# Side-chain choices in a minibinder against a DUF968 protein

A tyrosine on one helix of the target, a DUF968 domain-containing protein from Pseudomonadota, marks this site, together with a loop phenylalanine and a leucine-rich helix. A 68-residue minibinder meets them with its second and third helices. All structures and changes in binding here are predictions, with no measurement behind them.

Target: MAKKATKAESAYMGRVKRMDCICCYLLGRRQTSVTDVHHIRTGQGGAQRAGNFLVLPLCHDDCHQGPNGVHGEKTYLRILKMTELDLLNATLERLNG

Starting binder: SRRERLKERVDAALAQLRELARGNGELGIIFQALSEAMALLGEEATTERGIDAYERFYDSLRRFIASQ

Structure prediction before any mutation:
Amino acid sequence: MAKKATKAESAYMGRVKRMDCICCYLLGRRQTSVTDVHHIRTGQGGAQRAGNFLVLPLCHDDCHQGPNGVHGEKTYLRILKMTELDLLNATLERLNG
Amino acid sequence: SRRERLKERVDAALAQLRELARGNGELGIIFQALSEAMALLGEEATTERGIDAYERFYDSLRRFIASQ
Repeated sequence: MAKKATKAESAYMGRVKRMDCICCYLLGRRQTSVTDVHHIRTGQGGAQRAGNFLVLPLCHDDCHQGPNGVHGEKTYLRILKMTELDLLNATLERLNG
Repeated sequence: SRRERLKERVDAALAQLRELARGNGELGIIFQALSEAMALLGEEATTERGIDAYERFYDSLRRFIASQ
């Protein structure tokens, strides 16, 4: 029943997987763990996740899964004064630059 | 309204990008990502702050189109 990613979606997510963590980049800090592809939660229902184009590159140990990451206290988002949508814009700007 | 005028500009910009992406698979992938991002931003643009964010993203989209 799970919907498979299309070829275009997989290619896009692969591109995002190869980016530096967008939070580390914006903070000017050294990234020390591999980049994860994070599906944004903004605008989604409880059990739902965003489509495969609405993804962010976040380092695994800190910005994605760590206690200060988006699934934890969201510390880096508060320091940046940015939302997930702001990070999505920044991600797309970097892909275009 | 400001939101409605902005959505019209976004739709026109995406249509322009869609035409530029014809026959270009990489640009087509980026178009799909931008199209989905702009749709979400439009849905979330319910406050003045939200509309400001929608406009900033639109400005980014225009810069991207201009660079092609």

Each variant is compared with the current lead, initially the starting binder. Mutations are always in the binder.

## A33I

A33I is predicted to yield a far looser binder. On helix 2, A33 rests against target Y12 and F53. Isoleucine keeps both and reaches target L92, but binder A37, E44 and S60 lose packing. The branched side chain probably wedges the surfaces apart.

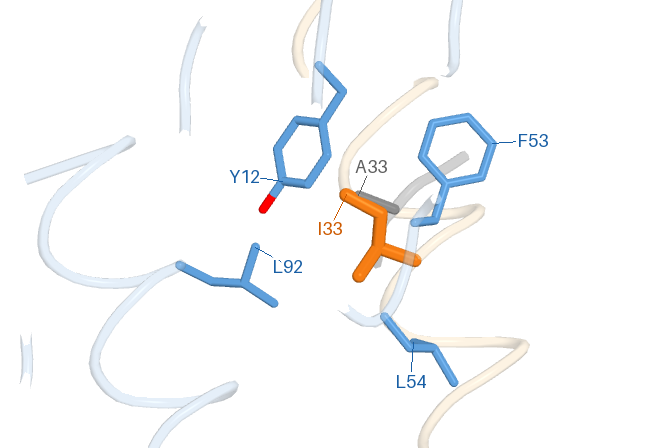
A33I beside target Y12, F53 and L92, with the old side chain gray, the new one orange and target residues blue. The close-ups each come from a single predicted structure, whose polar contacts are dashed; a bond that most other predictions lack is treated as absent in the text.

## Q32I

Predicted binding after Q32I is reduced. Both side chains lie against target F53 from helix 2, so the added hydrophobicity brings no new partner. Binder E36 moves away from the like-charged target E9, which should help, leaving the decline unexplained.

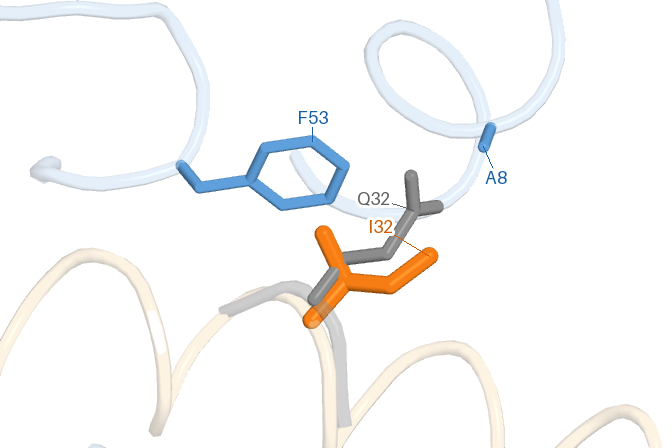
Q32I with target A8 and F53.

## Q32E

For Q32E, the computed effect on binding is about nil. Glutamate has nearly the shape of glutamine and keeps the contact with target F53, suggesting that shape matters more than charge here. The lead keeps Q32.

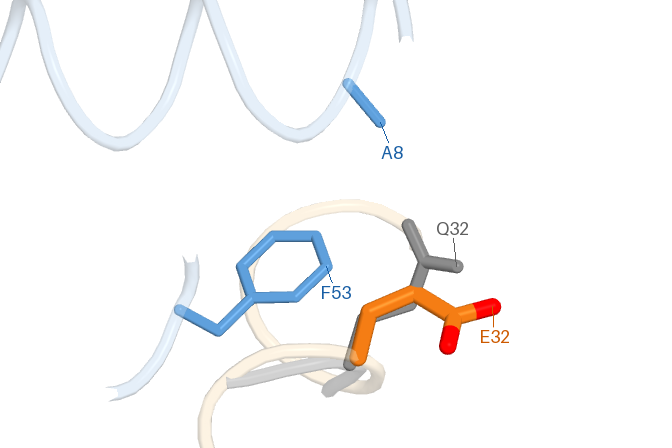
Q32E with target A8 and F53.

## I29R

Applied to this binder, I29R gives much weaker modelled binding. I29, on helix 2, sits against target A8 and Y12, whereas the arginine variant cannot be placed reliably on the target. A long, charged side chain is plausibly a poor match for this nonpolar patch.

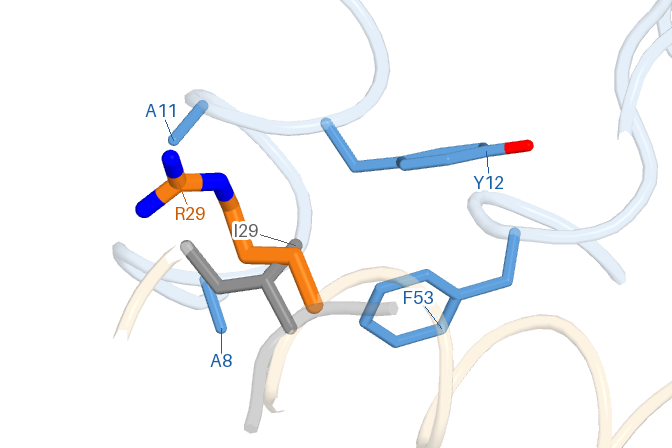
I29R near target A8, A11, Y12 and F53.

## A33K

Binding after A33K is expected to fall sharply. Alanine fits against target Y12 and F53, but with lysine no dependable arrangement of the complex emerges. Taken with A33I, this suggests that room is scarce, and burying a charge may add to the cost.

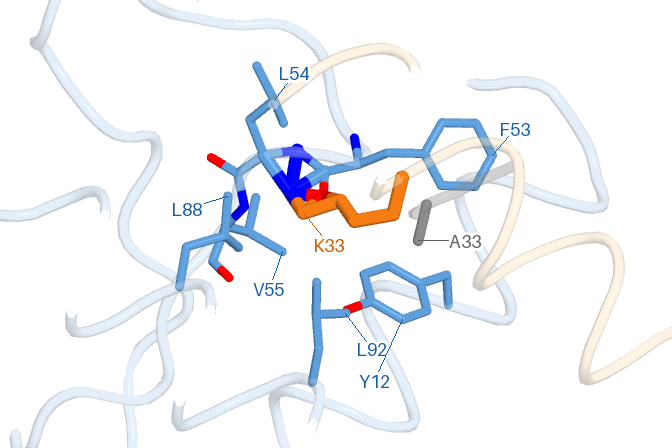
A33K among target Y12, F53, L54, L88 and L92.

## L34H

The predicted effect of L34H is favorable. Leucine at this helix 2 position contacts target L92; histidine preserves that contact and adds a hydrogen bond to target N96. A ring with polar nitrogens seems suited to the border between nonpolar and polar surface. This variant becomes the current lead.

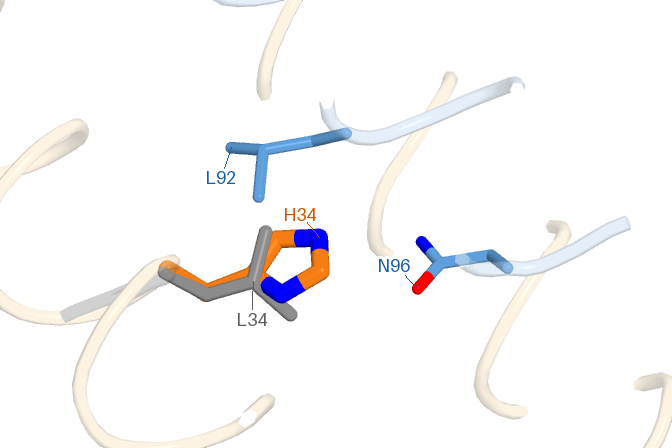
L34H with target L92 and N96.

## I29W

I29W, added to the new lead, yields a far looser binder in the prediction. Isoleucine leans on target Y12 here, while the tryptophan variant has no trustworthy docked position. Hydrophobicity alone appears insufficient, and the large indole probably does not fit.

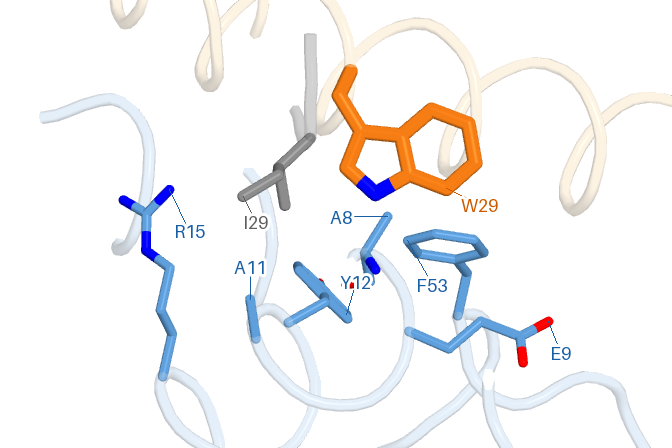
I29W laid onto the earlier design's pose, near target A8, Y12, R15 and F53.

## A37Y

Modelled binding after A37Y is reduced. The helix 2 alanine touches target L88. Tyrosine adds packing with target L54 and L92 and hydrogen bonds to Y12 and the F53 backbone, but binder L40 loses target I40. Accommodating the ring may cost more than its new contacts repay.

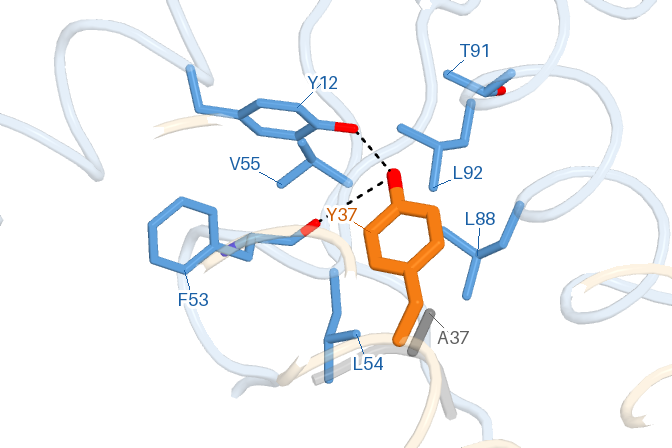
A37Y among target Y12, F53, L54, L88 and L92.

## F64I

F64I has an unfavorable computed effect. On helix 3, both side chains meet target N96, and the variant even gains a salt bridge from binder R49 to target D86. The contacts do not account for the loss, though a flat ring may cover the asparagine amide better.

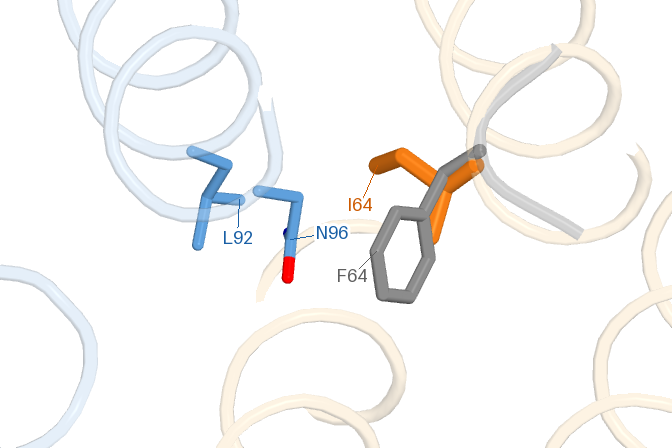
F64I with target L92 and N96.

## E44I

E44I is predicted to yield a tighter binder. The helix 2 glutamate lies against target T42 and L85, whereas isoleucine only grazes these and G43. Binder A37 and L40 also lose packing with target L88 and I40, respectively.

The benefit may therefore come from removing a charge beside a leucine, or from the accompanying separation of binder E36 and target E9, although that also occurs in variants that fare worse. The current lead is now L34H/E44I.

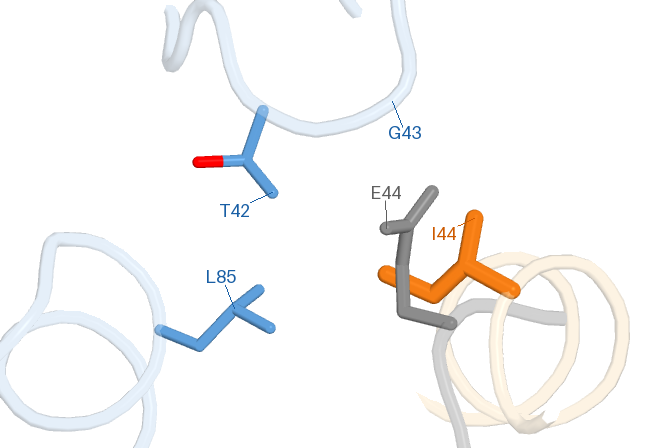
E44I with target T42, G43 and L85.

## S60Y

Expected binding after S60Y is greatly reduced. From helix 3, serine hydrogen-bonds to target N89 and E93. Tyrosine instead lies across target N89, L92 and E93, bonding to N96 and the backbone of L92 and E93, while binder E36 again approaches target E9. The short serine probably permits a close fit between helices that tyrosine cannot reproduce.

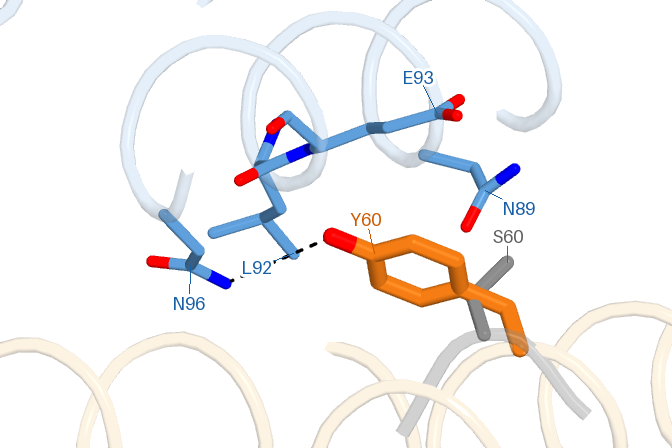
S60Y with target N89, L92, E93 and N96.

## I30W

The modelled effect of I30W is strongly unfavorable. I30, on helix 2, only skims target Y12, R15, L95 and N96. Tryptophan makes fuller contact with target L92 and L95, so contacts alone do not explain the drop; its rigid bulk may strain the fit.

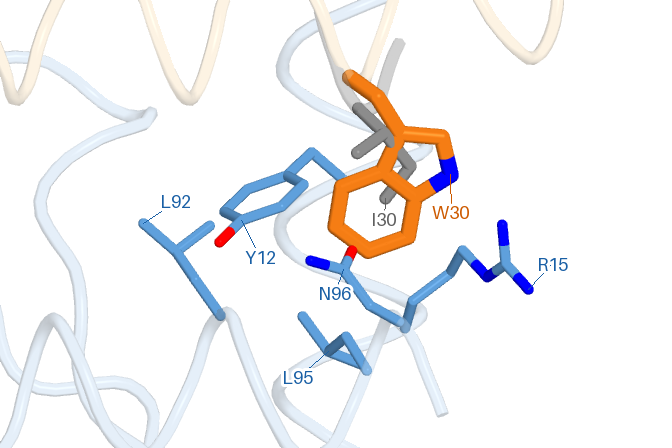
I30W among target Y12, R15, L92, L95 and N96.

## I30M

I30M yields a tighter binder in the prediction. Where isoleucine makes glancing contact, methionine settles against target Y12 and L95. Its flexible, unbranched chain seems to fill a gap that isoleucine leaves open and tryptophan overfills. The mutation joins L34H/E44I in the current lead.

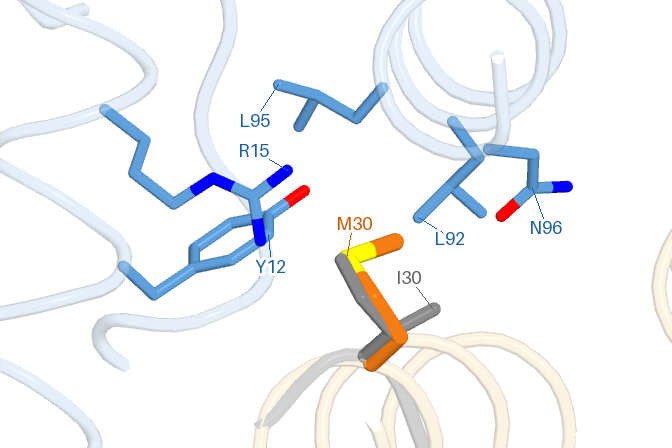
I30M among target Y12, R15, L92, L95 and N96.

## R56Q

Predicted binding after R56Q is essentially unchanged. The helix 3 arginine forms a salt bridge with target D86, while glutamine merely brushes D86 and N89. The bridge apparently adds little, as is common when water competes for both charges. The lead retains R56.

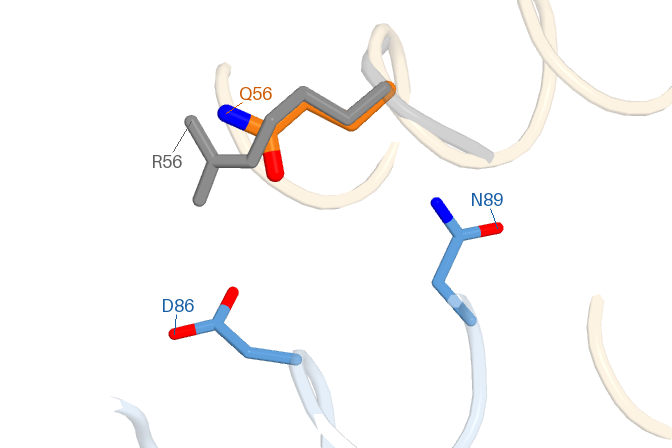
R56Q with target D86 and N89.

## I29V

I29V comes out roughly neutral for computed binding. Valine keeps isoleucine's contacts with target A8 and Y12. Alongside the arginine and tryptophan results, this points to a preference for a compact aliphatic side chain. I29 stays in the lead.

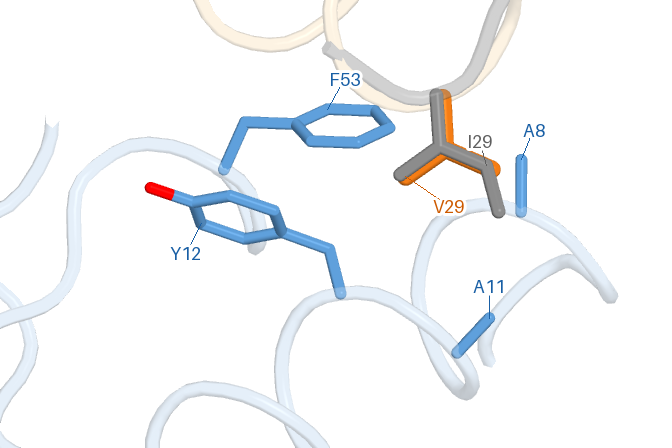
I29V near target A8, A11, Y12 and F53.

## F57L

F57L is expected to yield a looser binder. From helix 3, phenylalanine spans target L85, L88, N89 and L92; leucine reaches only N89 and L92. Binder A37, L40 and I44 gain packing, but M30 loses target Y12, A33 loses target F53, and S60 loses its hydrogen bond to target N89. The ring may both cover the leucines and hold the binder in register.

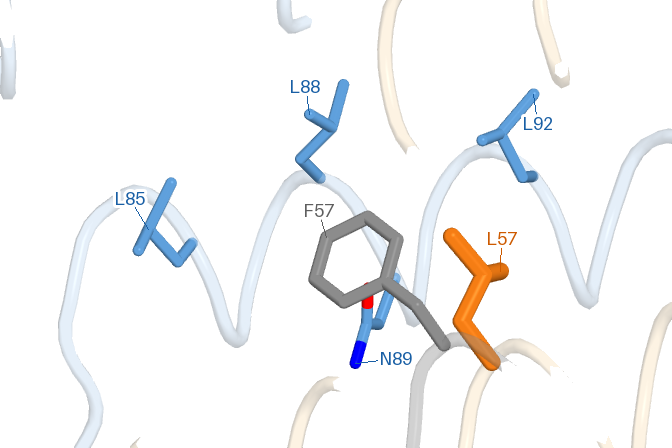
F57L with target L85, L88, N89 and L92.

## L34H/E44I/I30M and what the target wants

The best design in the series carries L34H/E44I/I30M. Its predicted binding is far better than the starting binder's, and its interface is modelled with confidence.

Final binder: SRRERLKERVDAALAQLRELARGNGELGIMFQAHSEAMALLGEIATTERGIDAYERFYDSLRRFIASQ

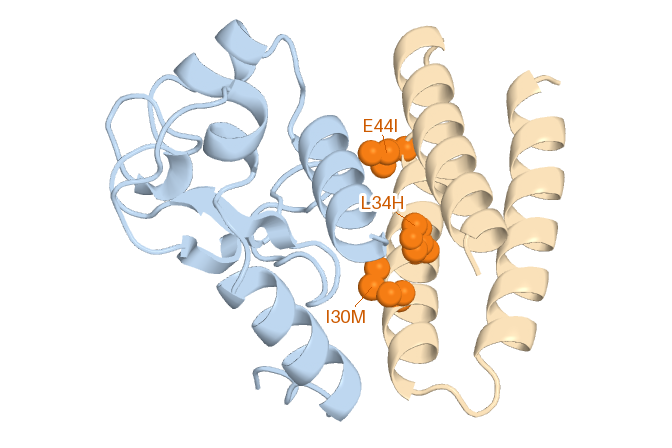
The final complex, with the target pale blue, the binder pale orange and side chains that differ from the start as orange spheres.

On binder helix 2, the predictions favor closely sized side chains around target Y12 and F53: isoleucine or valine at 29, flexible methionine at 30, glutamine or glutamate at 32, and alanine at 33. They also favor histidine at 34 to reach target N96, alanine over tyrosine at 37, and isoleucine over glutamate at 44.

On helix 3, they favor phenylalanine at 57 across the target's leucines, small hydrogen-bonding serine at 60, and phenylalanine at 64. The salt bridge at binder 56 looks dispensable; those from binder E26 to target R15 and binder R63 to target E93 appear in the final model but are untested.

The largest predicted penalties come from oversized side chains at binder 29, 30, 33 and 60, including charged ones at 29 and 33. Avoid such bulk even when it offers extra contacts.